Redesigning a minibinder against the antirestriction protein ArdA

The binder covered an acidic strand of ArdA from Enterococcus, the proline-containing loop that follows it, and a neighboring helical patch. It was a 64-residue miniprotein that laid its first strand alongside the target's. Every structure and every effect on binding described here came from computation, not experiment.

Target sequence: MEKVFVENLHVRNQGNLKGDWFELPVSIDHMNRKLGLEDGDEHIITDFESPFPIGEYDDLEELNELAELLKDLPSGYKNNLAEIKDAFFSDIREAIEDYEEIIHLPEVYNDKDYGNHLVEEGLFEVPENLRSYIDEEALGRDCRFEGNIIYTEDGAFYK

Starting binder: RKIKRYRRAGPGAYIVVTYDEDTGEAVIRDQDGELLFEAPVSPEELEELIEIYKEYVEEEERRR

Folding the sequences together gives this model.
Amino acid sequence: MEKVFVENLHVRNQGNLKGDWFELPVSIDHMNRKLGLEDGDEHIITDFESPFPIGEYDDLEELNELAELLKDLPSGYKNNLAEIKDAFFSDIREAIEDYEEIIHLPEVYNDKDYGNHLVEEGLFEVPENLRSYIDEEALGRDCRFEGNIIYTEDGAFYK
Amino acid sequence: RKIKRYRRAGPGAYIVVTYDEDTGEAVIRDQDGELLFEAPVSPEELEELIEIYKEYVEEEERRR
């Protein structure tokens, strides 16, 4: 699923194109043969299709390992990987490896949903006779400011 | 349902493509979050738009 477009850098510097798409993980020997890369020749990653942005000179061995680790991620987490990484982690590998540290609330999209979740799950205790008086949006907002939660189109994620 | 993928638009630049498989709605943003395109499209039309907006973002970045 994840893939990169890789070019022979020497050929590119001559003004020509020798490149192809490769799915990750890629056999580097196979790639080198297909692109005419001999010992000491360099490649450049000039396009990609992935759940996070890839740099021109990112290490292919590292990208191969990340692609394998991505297979374990729930689809909603993977679809929001860049945002989750920015909110909770230092780098993309941590975000992928430590995905089990993040809780996904697929039906929570805003502060009101979050406040309702907190009451329904008993995380904010309220007497039954006062339940209808709770300002759930204010509760969710206050808890969001005291904690670390993000809202996405696939629901909420928090640590 | 919605699939988000990143595509390179040039040195240090990329676009973020979101496609809703249920509605056919595509959203394309640049690396700064600026909306570039939003409409229902076929998958074939989407690939053409991706190439157009990659070139657009690349050109805008060269002017910086």
């Amino acid at each position: 699923m994840e893939k990169v477009f890789v070019e022979n850098l020497h050929v590119r510097n001559q003004g020509n194109l020798k490149g192809d798409w490769f799915e990750l993980p890629v056999s580097i020997d196979h790639m080198n043969r297909k692109l005419g890369l001999e010992d000491g020749d360099e490649h450049i990653i000039t396009d990609f299709e992935s759940p996070f942005p890839i740099g021109e000179y990112d290490d292919l061995e590292e990208l191969n390992e990340l692609a394998e680790l991505l297979k374990d991620l729930p689809s909603g987490y993977k679809n929001n990987l860049a945002e989750i990484k920015d909110a909770f982690f230092s780098d993309i590998r941590e975000a992928i490896e430590d995905y089990e540290e993040i809780i996904h609330l697929p039906e929570v999209y805003n502060d009101k949903d979050y406040g309702n979740h907190l009451v329904e799950e008993g995380l904010f205790e309220v007497p039954e006779n006062l339940r209808s008086y709770i300002d759930e949006e204010a509760l969710g907002r206050d808890c969001r400011f005291e904690g670390n939660i993000i809202y996405t189109e696939d629901g909420a994620f928090y640590k | 349902r919605k699939i988000k993928r990143y595509r390179r638009a040039g040195p240090g630049a990329y676009i973020v493509v979101t496609y809703d498989e249920d509605t056919g709605e595509a959203v394309i943003r640049d690396q700064d979050g600026e909306l570039l395109f939003e409409a229902p499209v076929s998958p074939e039309e989407l690939e053409e738009l991706i190439e157009i907006y990659k070139e657009y973002v690349e050109e805008e970045e060269r002017r910086r």

In the starting model, binder Y6 paired its backbone with target S50 and rested against target F48, P51, F52, P53 and A82. Around it, binder K4, R5, R7 and R8 formed salt bridges with target E83, E49, D47 and E56, respectively. Each step altered the current lead, initially this design, and was judged against it.

The first substitution was I3V, in the binder's first strand, where isoleucine only grazed target N79. The variant outperformed the starting design in silico and became the current lead. Valine also just brushed N79, but binder R7 now packed on target W21, while binder R5 lost its salt bridge to target E49 and lay against S50, near the like-charged K78. Any benefit may therefore have come from a shift in the neighbors.

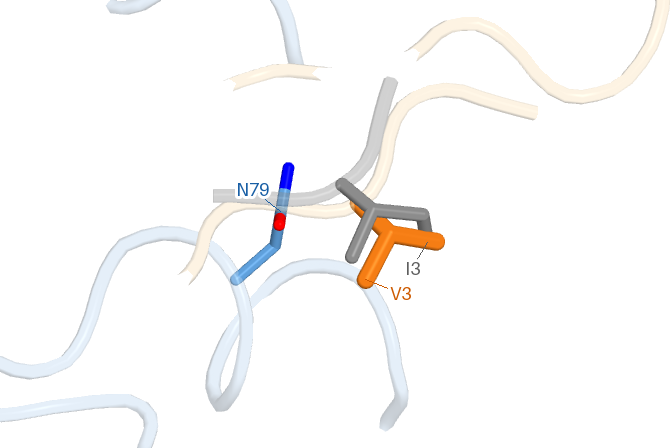
I3V beside target N79, with the old side chain gray, the new one orange and target residues blue. The close-ups each come from a single predicted structure, whose polar contacts are dashed; the text counts only contacts that most of the models share.

Next came K4H. The lysine bridged to target E83, and its backbone hydrogen-bonded to target N79. The calculation strongly disfavored the change and found no reliable binding pose. Histidine is shorter and mostly uncharged, so it probably could not engage this acidic patch.

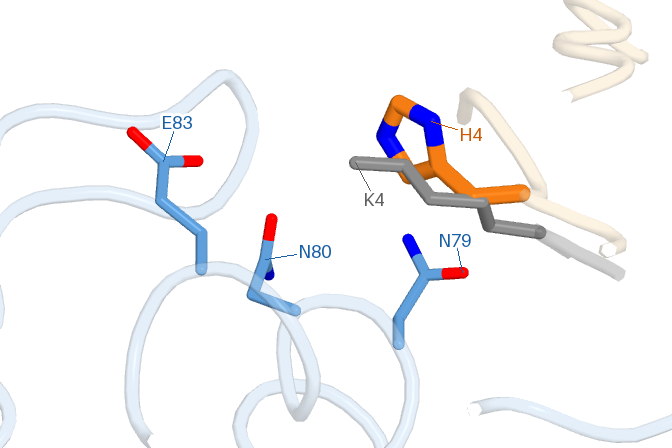
K4H with target N79, N80 and E83.

A13I+L49R changed residues in the binder's second strand and helix, neither in sustained contact with the target. The pair was favored by the calculation and carried forward. The new side chains also stayed off the target, so the contacts did not explain the gain, and neither substitution could be credited alone.

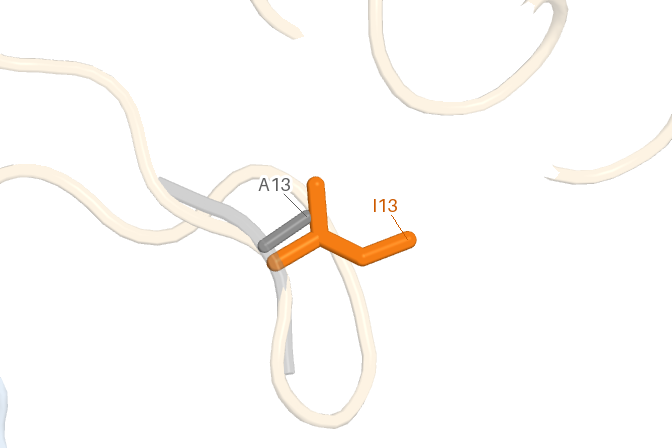
A13I, with no target residue close enough to show.

R5Y replaced an arginine that now simply packed on target E49. This variant outperformed the current lead in silico and took its place. Tyrosine lay on the same glutamate, suggesting that a flat ring with a polar tip suited the site and that positive charge was dispensable there.

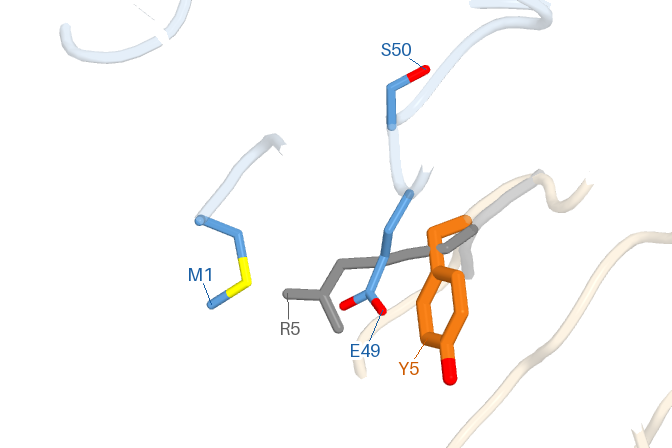
R5Y with target M1, E49 and S50.

Y5N+Y14M exchanged that tyrosine and another, in the binder's second strand, which rested on target P53. The calculation rated the pair about level with the current lead, which was kept. Asparagine packed on target E49 and S50 and hydrogen-bonded to the S50 backbone, while methionine reached target F48 as well as P53. These additions may have offset the loss of the rings.

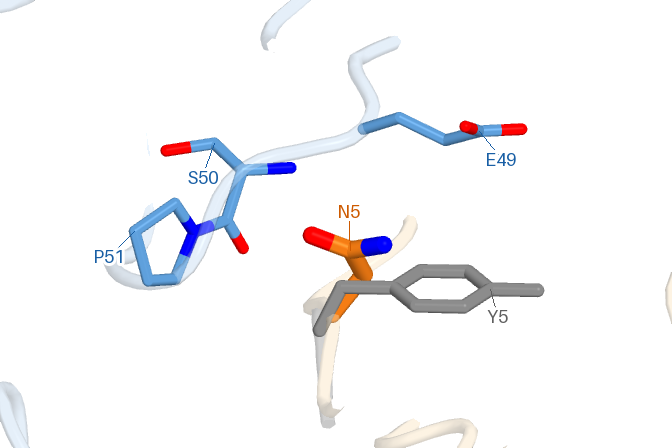
Y5N with target E49, S50 and P51.

R7W removed an arginine that packed on target W21 and E49, bridged to D47 and hydrogen-bonded to the F48 backbone. It underperformed badly in silico. No dependable pose emerged, perhaps because a rigid, bulky indole could not reproduce those polar interactions.

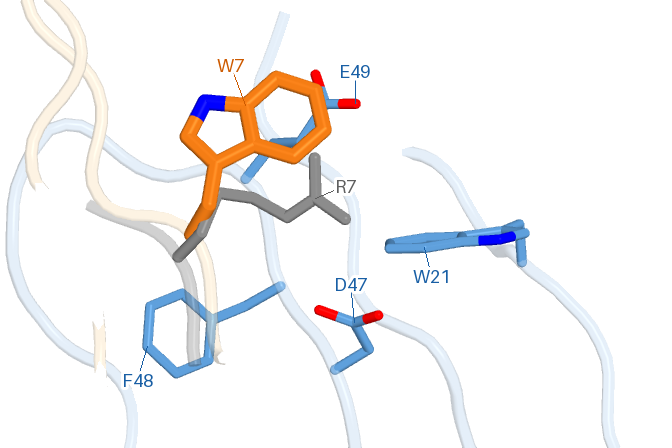
R7W with target W21, D47, F48 and E49.

S42T+E48A altered a loop residue and a helix residue of the binder, both without lasting target contacts. Predicted binding was essentially unchanged, and the pair was set aside. The replacements likewise stayed clear of the interface.

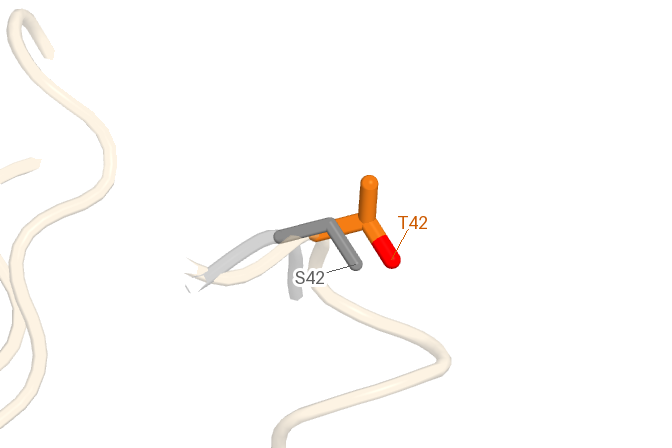
S42T from the paired substitution, with no target residue nearby.

S42T was then tried alone at the same noncontacting loop position. The calculation was again indifferent, and the current lead stood. Threonine made no steady contact, and the two steps together suggested that E48A had also mattered little.

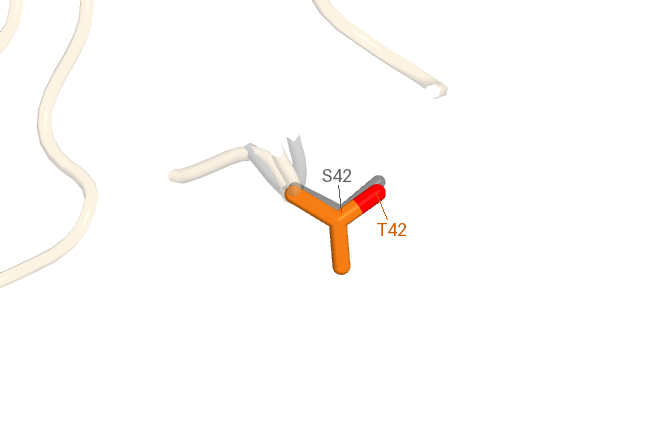
S42T alone, with no target residue in range.

Y5L returned to the binder tyrosine lying on target E49. It was disfavored by the calculation. Leucine packed on target E49 and S50, and E49 gained a salt bridge with binder R7 but also lay near the like-charged binder E47. The Y5N variant had shown those same shifts without a penalty, so a likelier cause was that leucine lacked the hydrogen-bonding group of tyrosine or asparagine.

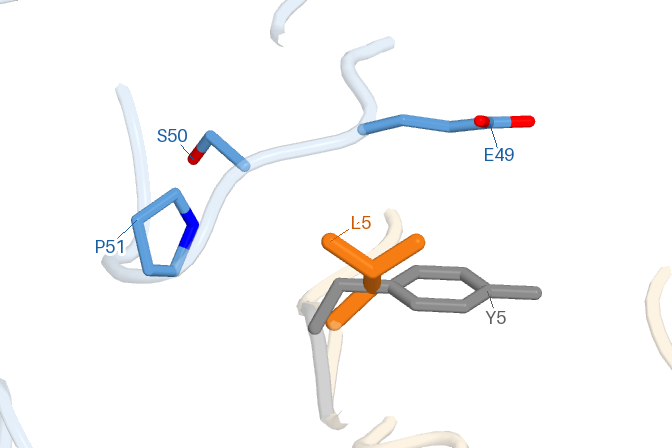
Y5L with target E49, S50 and P51.

R8I replaced an arginine that lay along target T46, D47 and F48, hydrogen-bonded to the T46 backbone and bridged to E56, while its own backbone bonded to D47. The variant fell far behind the current lead in silico. It could not be placed with confidence, possibly because isoleucine, branched close to the backbone, fitted poorly where a slender chain had run.

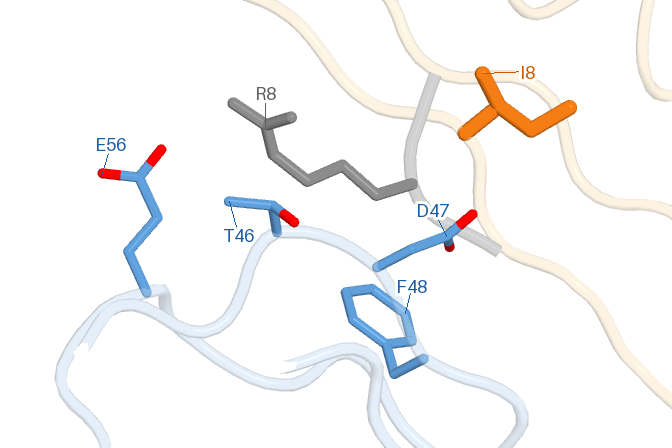
R8I laid onto the earlier design's pose, with target T46, D47, F48 and E56.

R8M put methionine in place of the same arginine, with its packing and its bridge to target E56. The calculation found little difference, and arginine was retained. Methionine packed on target T46, F48 and E56 and kept the backbone bond to D47. Since losing the salt bridge cost little, a long, flexible shape seemed more important than charge.

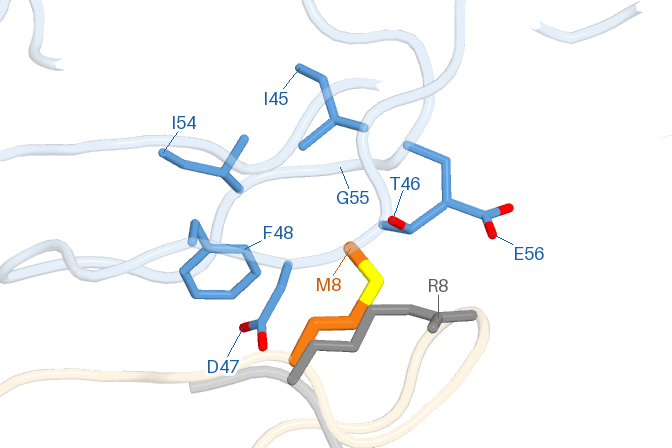
R8M with target T46, D47, F48, E56 and their neighbors.

R7A shortened the binder arginine that spanned target W21, D47, F48 and E49. The calculation disfavored it heavily. Alanine scarcely reached F48 and E49, binder Y6 lost its packing on F48, and binder R8 lost its backbone bond to D47. Removing this side chain apparently loosened the surrounding strand too.

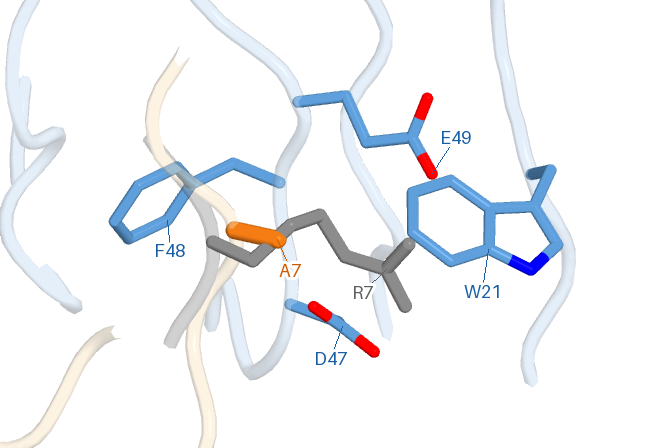
R7A with target W21, D47, F48 and E49.

R7E+K54E reversed the charges of two binder residues, in the strand and the helix, that each bridged to target D47. The pair underperformed by a wide margin in silico, with no credible pose. Repulsion from the acidic target strand was a plausible cause, although this step could not apportion the blame.

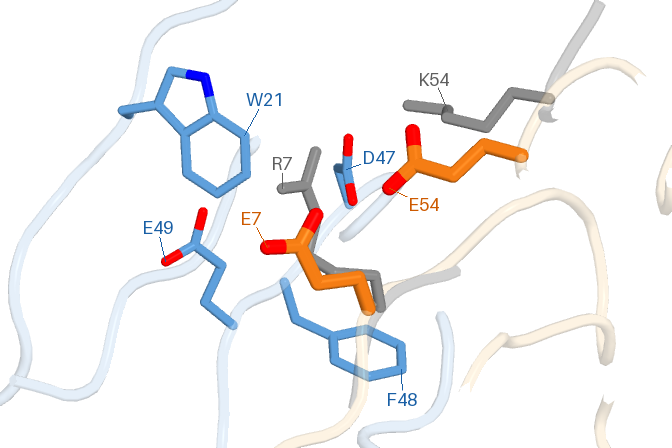
R7E+K54E with target W21, D47, F48 and E49.

K4R+R7S changed the binder lysine touching target N79 and E83 and the arginine bridging to target D47. The result was on a par with the current lead in silico and was not adopted. R4 kept its hold on N79, hydrogen-bonded to target N80 and bridged to target E153 and D154 in place of E83. S7 hydrogen-bonded to D47 and the F48 backbone. Serine may have preserved the polar links that alanine could not, or R4 may have compensated for a loss.

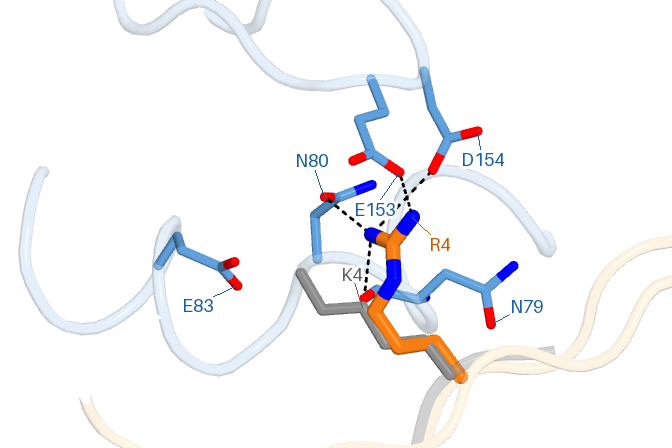
K4R with target N79, N80, E83, E153 and D154.

V3F enlarged the binder valine that skimmed target N79. The calculation showed no clear preference, so valine stayed. Phenylalanine made equally slight contact, suggesting that the target offered little here for a ring to fill.

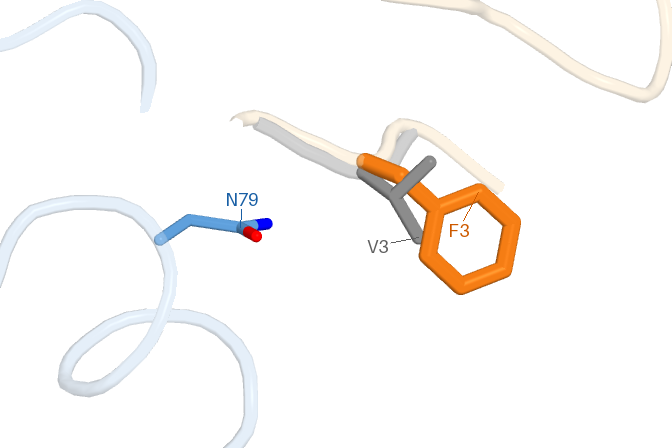
V3F beside target N79.

Y14W substituted the binder tyrosine resting on target P53. It performed about as well as the current lead in silico and was not kept. Tryptophan sat on the same proline and found no new partner, so either ring seemed adequate.

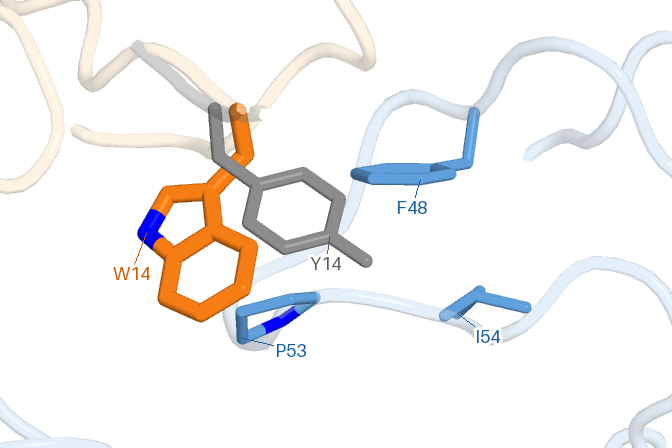
Y14W with target F48, P53 and I54.

Y14E+K54E changed that tyrosine over target P53 together with the binder lysine bridging to target D47. The combination was disfavored by the calculation. E14 still touched P53, but E54 now faced D47 with a like charge, and binder R8 lost its contacts with target T46. Repulsion, loss of the ring or both could have been responsible.

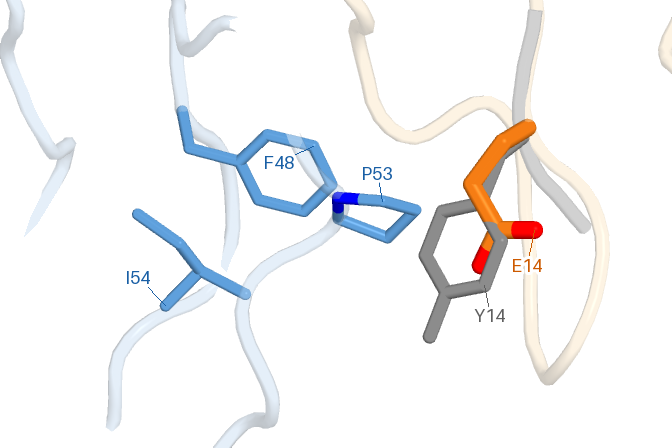
Y14E with target F48, P53 and I54.

R1H+P40V altered the binder's N-terminal residue and a proline in its fourth strand, neither steadily touching the target. The pair outperformed the current lead in silico and replaced it. Histidine lightly brushed target S75 and valine made no lasting contact, too little to explain the gain. Valine generally suits a strand better than proline, but its contribution was not isolated.

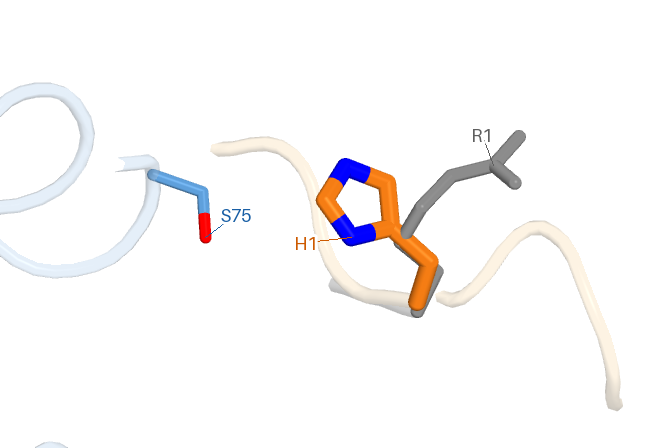
R1H beside target S75.

R8N revisited the binder arginine that ran along target T46, D47 and F48 to E56. It underperformed in silico. Asparagine kept the hydrogen bonds to T46 and D47 and packed on those residues and F48, but no longer reached E56. Because uncharged methionine had reached E56 and been tolerated, insufficient length was the likelier problem.

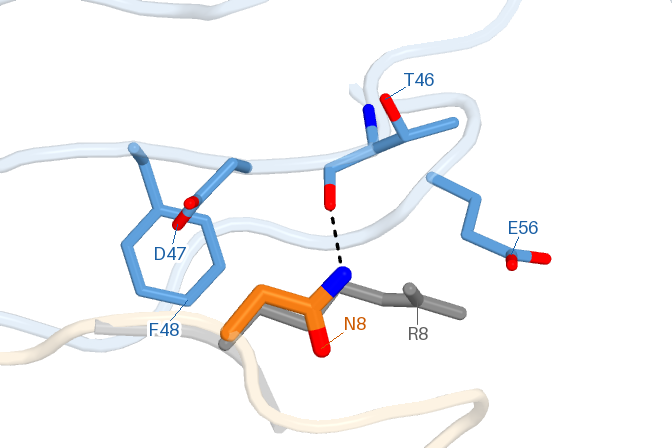
R8N with target T46, D47, F48 and E56.

The best design overall carried R1H+I3V+R5Y+A13I+P40V+L49R. The calculation favored it over the starting design by a large margin and modelled its interface with confidence, with binder Y5 both packing on and hydrogen-bonding to target E49.

Final binder: HKVKYYRRAGPGIYIVVTYDEDTGEAVIRDQDGELLFEAVVSPEELEERIEIYKEYVEEEERRR

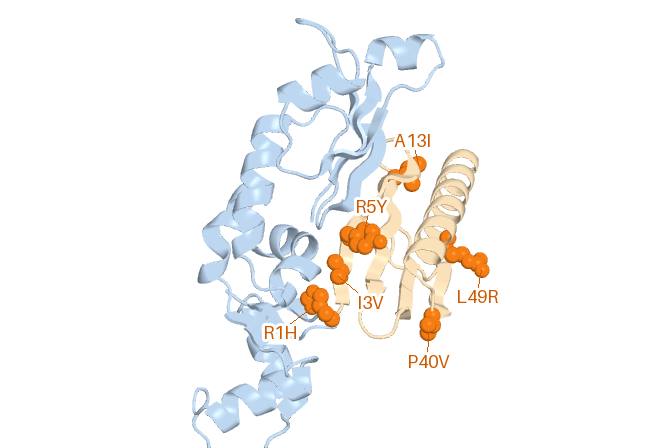
The final complex, with the target pale blue, the binder pale orange and side chains that differ from the start as orange spheres.

The predictions favored a binder strand paired with the target's acidic strand and centered on Y6, which sat among target F48, P51, F52, P53 and A82 but was never varied. Binder position 4 called for a long, basic side chain to reach the acids near target N79. Position 7 needed hydrogen bonds to target D47 and the F48 backbone, supplied by arginine or, alongside K4R, by serine. Position 8 suited a long, unbranched chain reaching target E56, charged or not. Tyrosine was preferred at position 5, over target E49, and either tyrosine or tryptophan served at position 14, over target P53.

The calculations argued against histidine at binder position 4, leucine at 5, alanine or tryptophan at 7, and isoleucine or asparagine at 8. They also disfavored both combinations that placed new glutamates near target D47. Several predicted gains arose at the rim of the interface or beyond it, so such positions merited testing even where contacts offered no explanation.